The target is the antitoxin Xre/MbcA/ParS-like toxin-binding domain-containing protein from Pseudoalteromonas.

Target sequence: MSQEQDAWEKFLSLCQKGFISCTFSDELTEVCGGDANVASVVYYHNKDNALKWMRSKVPALKDKTPAFCARSDMPLLKTVLMSFPC

Starting antibody Fv, numbered sequentially along each chain: VH: EVQLVESGGGLIQPGGSLRLSCVVSGFTVSESPISWIRQAPGKGLEWVSVILLLDITLYADSVKGRFTISRDSSQNTLYLQMNSLRAEDTAVYYCARRFFLTTAWGQGTLVTVSS VL: DIQMTQSPSPLSASVGDRVTITCQASQDVNDHLNWYQQKPGKAPKLLIHDATSLQAGVPSRFSGSGSGTDFTFTISSLQPEDIATYYCQQDTLQGSTFGGGTKVEIK

Co-folded model of the target and the binder:
Amino acid sequence: MSQEQDAWEKFLSLCQKGFISCTFSDELTEVCGGDANVASVVYYHNKDNALKWMRSKVPALKDKTPAFCARSDMPLLKTVLMSFPC
Amino acid sequence: EVQLVESGGGLIQPGGSLRLSCVVSGFTVSESPISWIRQAPGKGLEWVSVILLLDITLYADSVKGRFTISRDSSQNTLYLQMNSLRAEDTAVYYCARRFFLTTAWGQGTLVTVSS
Amino acid sequence: DIQMTQSPSPLSASVGDRVTITCQASQDVNDHLNWYQQKPGKAPKLLIHDATSLQAGVPSRFSGSGSGTDFTFTISSLQPEDIATYYCQQDTLQGSTFGGGTKVEIK
């Protein structure tokens, strides 16, 4: 397991703890392609704006929406989410 | 141990170009986001640019179109190509890594843009 | 770019005083607001991340509060070693911006 993968798993654990307080966690998980781990990271970054962010064009995602990437390019979405905070 | 060492600063005339280098050790330059942050003498910190994973880049509005961040994994080096330099670009330029909760900063390299 | 407006600048206080620094973002940054300390001739040091969370090894006299656009950094009892310039920084998914800085001096 690379140092980068280990760091991702530690960060994900932190995000999962915060995700417990998300009142719309099922809806966010569905928009994230059923991936609750990705949903927890999206929630860490965006909090109550998470669903709005999933629908917004994002320059780091080549001006695609995160919801589109969750369906068609999950590796790109994960890469962008893993790049922050920076 | 993570280390970052900047170089390439110097005196340049307005309109000129300069390339800064940041040699990193303790991690691979392509596996972490790395930023350029600058500080004009006696002034505050100003974020300049970041290169993310998969070479995705972001820039401050003040440098867009003039500065290009890049990296070379074979040299484990981050670069900042600065074109169309202005007097207000005069600063100490730091490369900095923030990897989740850890931070590391270089010592900085001075760029002076003056006639 | 998201602007970060920081006040006061500068600030003079006595040892033992409560010091308060504020930072206002031009857009909602949620809790993605950090506080850095920079002493002369040194690189900045991260003290507080995610608005309220202290970095390991940072004394408990330092604290942060706020969310959205309005943030506060507090030193509960100023010590001589706390002479430095303090910066807020937003680090959202759009990039980063620093505040203008607050130089804290002992009077």

Every structure and binding outcome here is predicted, and none is measured.

What are heavy-chain L52N and L53N likely to do to binding?

Prediction: Likely diminish it. In CDR-H2, L52 packs against target S83 and F84, and L53 against target T79. The candidate has no reliable pose, but polar amides may suit this patch less than leucines do.

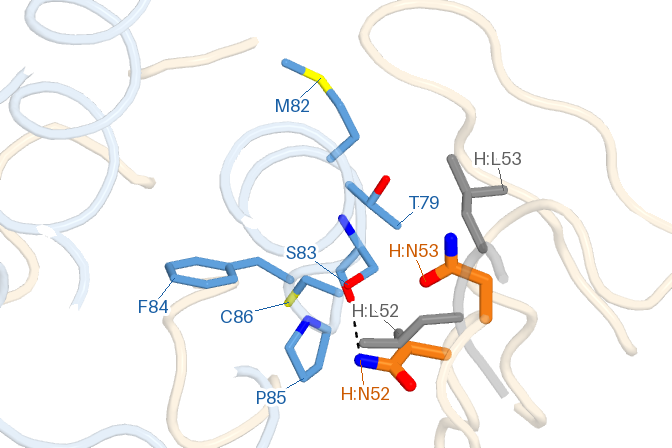
Heavy-chain L52N and L53N near target T79, S83 and F84, with old side chains gray, new ones orange and target residues blue. These views use one predicted model apiece and draw its polar contacts as dashes; the description keeps to bonds found in a majority of the models.

Do heavy-chain L52Y and L54H with light-chain D28Y improve affinity?

Prediction: No, affinity drops. Heavy-chain L54 rests on target T79, beside L52's patch, while light-chain D28 grazes target N49. Bulky rings may fit poorly, though the modelled pose is too uncertain to tell.

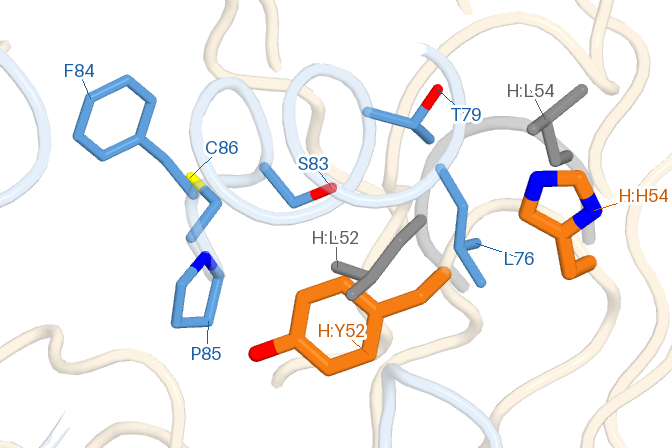
Heavy-chain L52Y and L54H near target T79, S83 and F84.

Are heavy-chain L52D and F100I enhancing, neutral or detrimental?

Prediction: Strongly detrimental. F100 in CDR-H3 lies against target A7 and F11. The new contacts are unresolved, but losing that ring or placing a charge beside target F84 could each be costly.

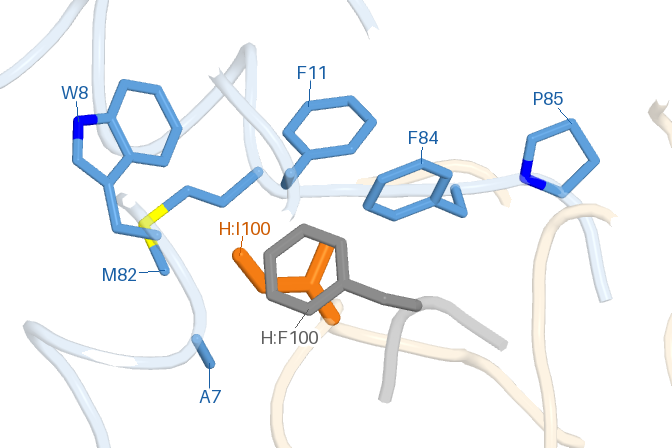
Heavy-chain F100I near target A7, W8 and F11.

Would the binder bind better or worse after heavy-chain L52F and light-chain H32P?

Prediction: Much worse. H32 in CDR-L1 packs against target Y44 and H45 and hydrogen-bonds to their backbone. No dependable pose emerges. Proline cannot donate such bonds, though the larger heavy-chain residue may also contribute.

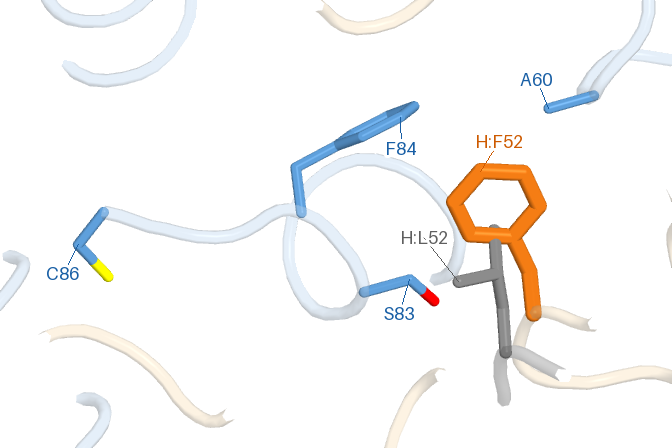
Heavy-chain L52F near target S83 and F84.

What is the effect of heavy-chain P33V and light-chain L93Q?

Prediction: Negative. P33 in CDR-H1 meets target S83 and C86, and L93 in CDR-L3 meets target H45, W53 and F84. The candidate's placement is uncertain; plausibly, valine alters the loop or glutamine is too polar for those rings.

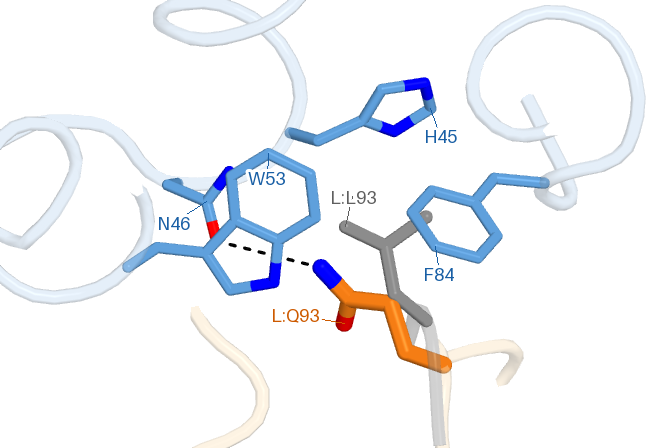
Light-chain L93Q near target H45, W53 and F84.

Are heavy-chain E31P, L52F and L58G favourable for binding?

Prediction: No, unfavourable. Proline removes E31's like charge near target E4, and glycine removes L58's faint touch on target F84, but no trustworthy pose results. Every replacement of L52 has accompanied a loss, always alongside other substitutions.

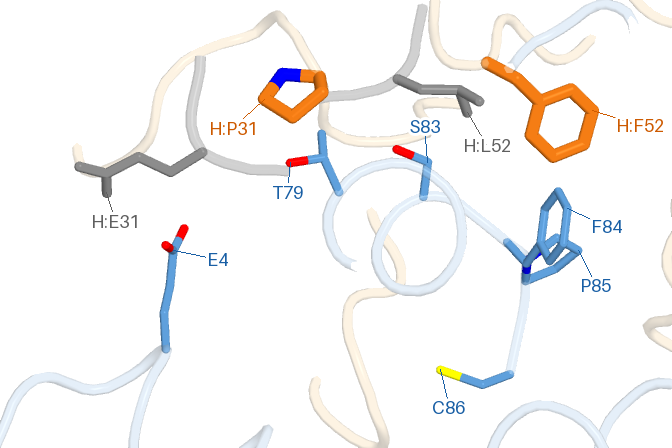
Heavy-chain L52F and E31P near target E4, S83 and F84.

What are heavy-chain L58F and light-chain H32N likely to do to binding?

Prediction: Likely enhance it. Where leucine only brushes target F84, F58 in CDR-H2 packs against target P59 and A60, a nonpolar surface suited to a flat ring. Light-chain N32 keeps only the backbone hydrogen bond to target H45.

The pose shifts: heavy-chain L53 and F100 reach target M82, and L53 gains a backbone hydrogen bond to target S83, while some packing on target K47, F84 and C86 is lost. This candidate becomes the parent sequence.

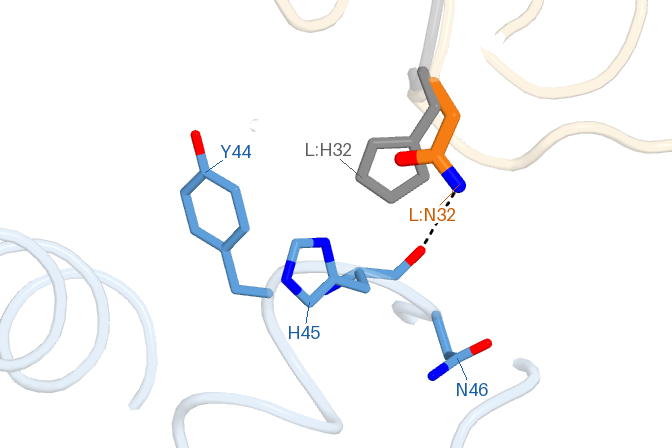
Light-chain H32N near target Y44, H45 and N46.

Do heavy-chain L53K and F99Y improve affinity?

Prediction: No, affinity drops sharply. L53 covers target T79 and M82, and F99 in CDR-H3 lies on target E4 and A7. Burying a charge or hydroxyl could be costly, but there is no firm pose to confirm it.

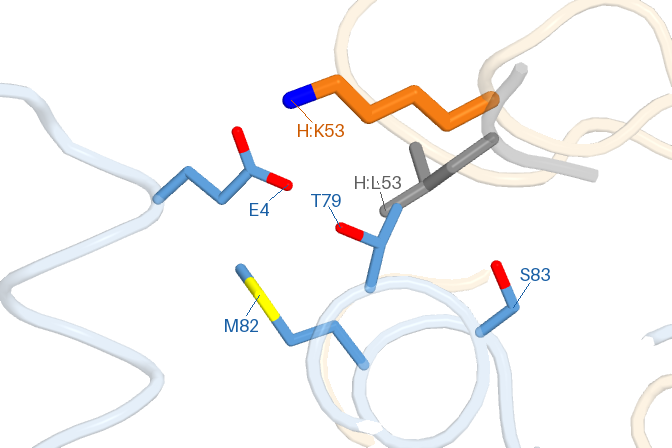
Heavy-chain L53K, overlaid on the parent's pose, near target T79, M82 and S83.

How would you classify heavy-chain P33L and F100Y: enhancing, neutral or detrimental?

Prediction: Strongly detrimental. P33 touches target S83, and F100 nestles among target A7, W8, F11, M82 and C86. The candidate cannot be placed reliably. This largely hydrophobic pocket may favor phenylalanine's exact shape, although losing proline could also explain the result.

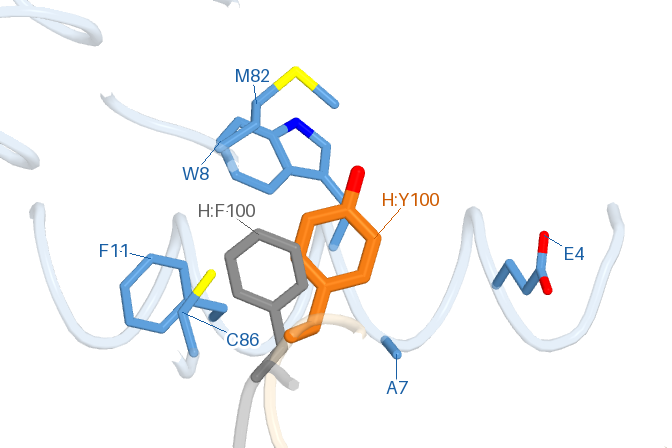
Heavy-chain F100Y near target W8, F11 and M82.

Would binding be better or worse after heavy-chain E31S and light-chain D50S?

Prediction: Better. Heavy-chain S31 replaces a like charge near target E4 with a hydrogen bond to it. Light-chain S50 in CDR-L2 gives up aspartate's hydrogen bond and packing with target Y44, and heavy-chain F100 and L101 lose target M82 and L14, respectively. Relieved repulsion plausibly outweighs these losses. Both substitutions enter the parent sequence.

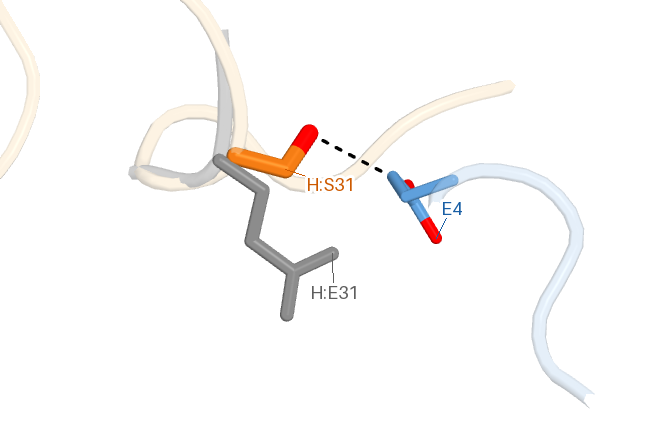
Heavy-chain E31S beside target E4.

What is the effect of heavy-chain P33Y and light-chain Q94V?

Prediction: Negative, and strongly so. P33 sits against target S83, and Q94 in CDR-L3 against target P59. The new arrangement is uncertain. Every replacement of P33 has come with a loss, hinting that its compact, rigid ring matters, though none is tested alone.

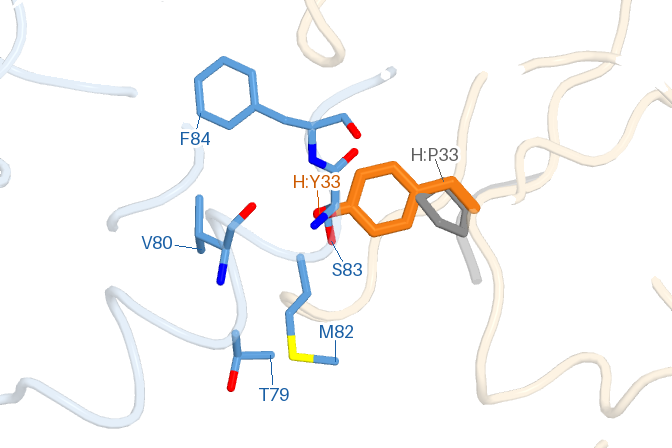
Heavy-chain P33Y, overlaid on the parent's pose, near target M82, S83 and F84.

Could you say whether light-chain S50D, L93P and Q94D are favourable?

Prediction: No, unfavourable. D50 regains its hydrogen bond to target Y44, and D94 still meets target P59. However, P93 keeps only target S83 and F84, losing leucine's reach to A60 and V80. Heavy-chain L53 also loses target M82 and its backbone bond to S83. Reduced packing may outweigh the restored bond.

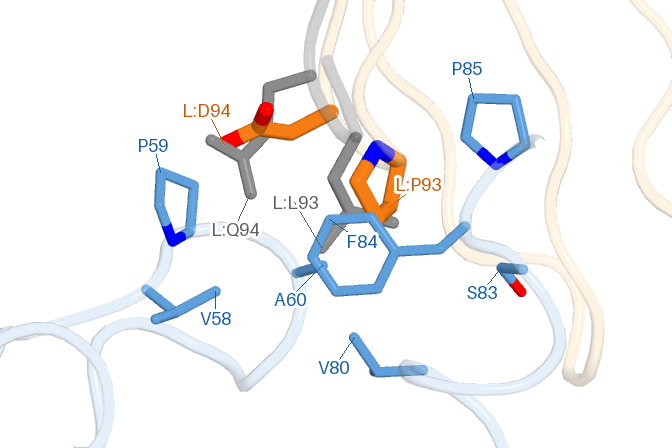
Light-chain L93P and Q94D near target P59, A60, V80 and F84.

What are light-chain S50D, D91S and T92N likely to do to binding?

Prediction: Likely enhance it. D50 hydrogen-bonds to target Y44 and packs against Y44 and C86. In CDR-L3, S91 rests on target P85 as aspartate did, perhaps more comfortably without a charge, while position 92 still only grazes P85. Heavy-chain L101 regains target L14, and light-chain D31 packs against target K47. No substitution earns sole credit, and all are carried into the parent sequence.

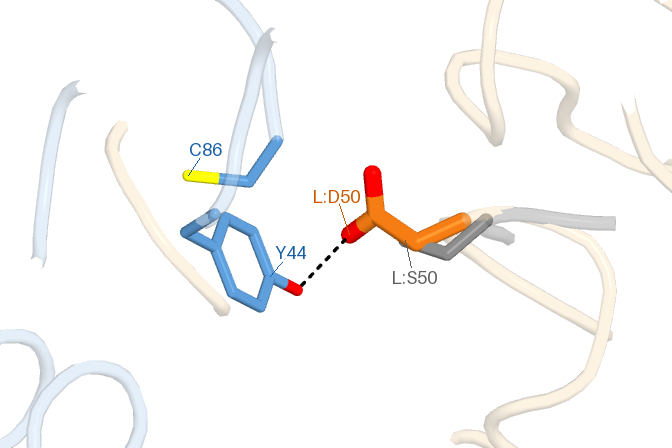
Light-chain S50D near target Y44 and C86.

Does heavy-chain F58L with light-chain S91D and N92T improve affinity?

Prediction: No, affinity falls steeply. Heavy-chain L58 leaves target P59 and A60, light-chain D91 leaves target P85, and all the substituted residues merely skim target F84. Light-chain L93 trades target S83 for W53, and the packing on target L14 and K47 recedes, suggesting a poorer overall fit.

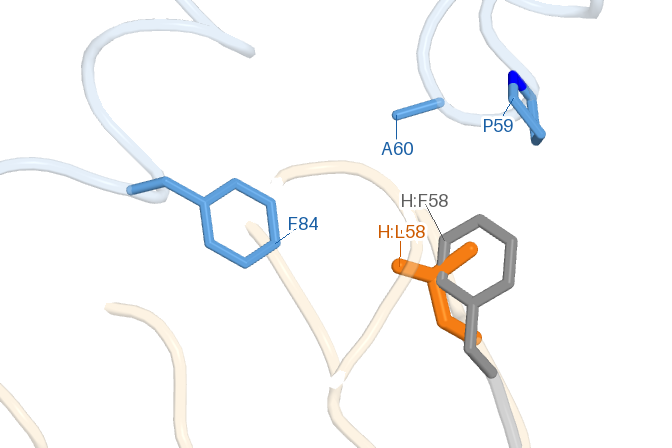
Heavy-chain F58L near target P59, A60 and F84.

Is heavy-chain F58L with light-chain N32H enhancing, neutral or detrimental?

Prediction: Strongly detrimental. Light-chain N32 hardly reaches target H45, whereas H32 restores packing and backbone bonds with Y44 and H45. Yet heavy-chain L58 has no stable contact, heavy-chain L53 loses target M82 and its bond to S83, and light-chain D28 loses its bond to target N49. New heavy-chain contacts with target F84, P85 and C86 apparently do not compensate.

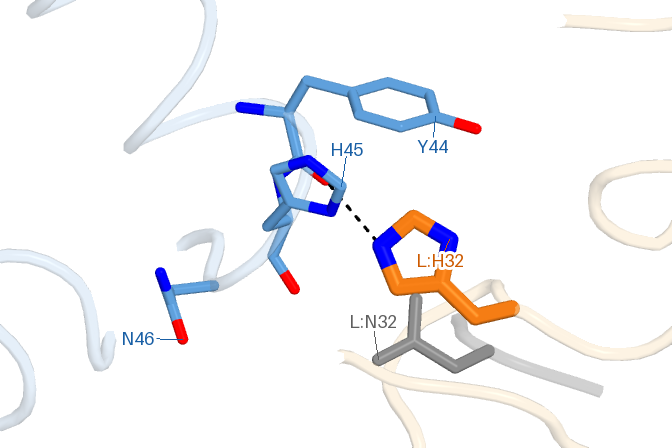
Light-chain N32H near target Y44, H45 and N46.

Would the binder bind better or worse after heavy-chain F58L and light-chain N92T?

Prediction: Much worse. Heavy-chain L58 keeps target P59 and A60 here, and light-chain position 92 stays marginal, so local contacts explain little. Elsewhere, packing shifts from target L14, T79 and V80 toward W53, F84 and C86. Every candidate carrying F58L fares far worse, suggesting that the ring helps seat the whole antibody, though the substitution is never isolated.

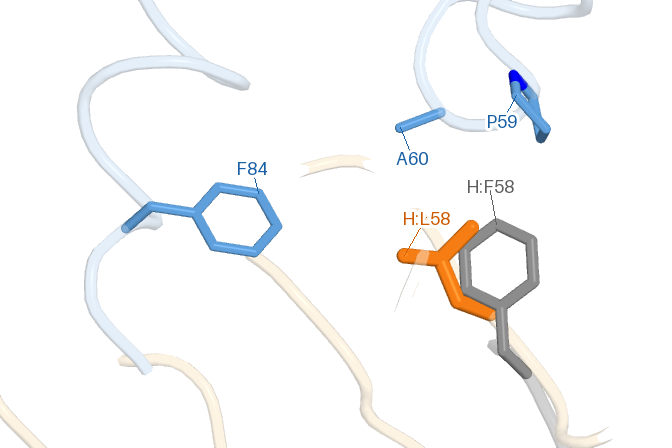
Heavy-chain F58L beside target P59, A60 and F84.

The best design carries heavy-chain E31S and L58F with light-chain H32N, D91S and T92N. It has a confidently modelled interface and is predicted to bind far better than the start.

Final sequence: VH: EVQLVESGGGLIQPGGSLRLSCVVSGFTVSSSPISWIRQAPGKGLEWVSVILLLDITFYADSVKGRFTISRDSSQNTLYLQMNSLRAEDTAVYYCARRFFLTTAWGQGTLVTVSS VL: DIQMTQSPSPLSASVGDRVTITCQASQDVNDNLNWYQQKPGKAPKLLIHDATSLQAGVPSRFSGSGSGTDFTFTISSLQPEDIATYYCQQSNLQGSTFGGGTKVEIK

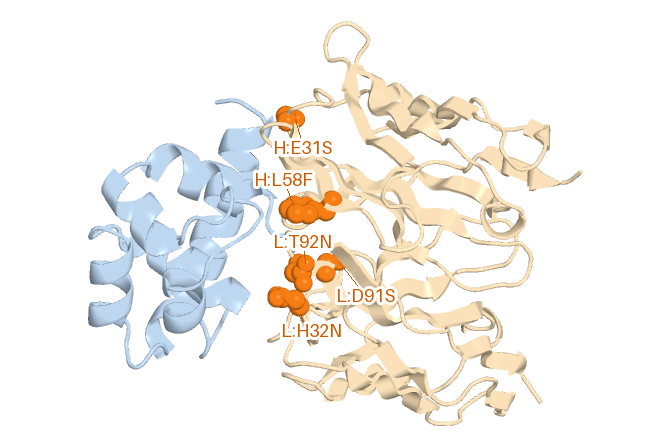
The final complex, with the target pale blue, the binder pale orange and side chains that differ from the start as orange spheres.

The predictions favor a nonpolar centre, although grouped substitutions make each preference an inference. On the heavy chain, that means F58 against target P59 and A60, F99 and F100 against the target helix bearing A7, W8 and F11, and compact P33 with leucines 52 to 54 along target T79, M82 and S83. Light-chain L93 adds cover for target A60, V80 and F84.

Around this centre, they favor matched polar groups: neutral heavy-chain S31 at target E4, light-chain D50 at target Y44, light-chain D31 in a salt bridge with target K47, and light-chain D28 and N30 at target N49. Light-chain S91 and N32 belong to the favored combination too. They disfavor an acid facing target E4, polar or charged replacements in the centre, added bulk at heavy-chain 33 or 52, proline at light-chain 32 or 93, and giving up the ring at heavy-chain 58.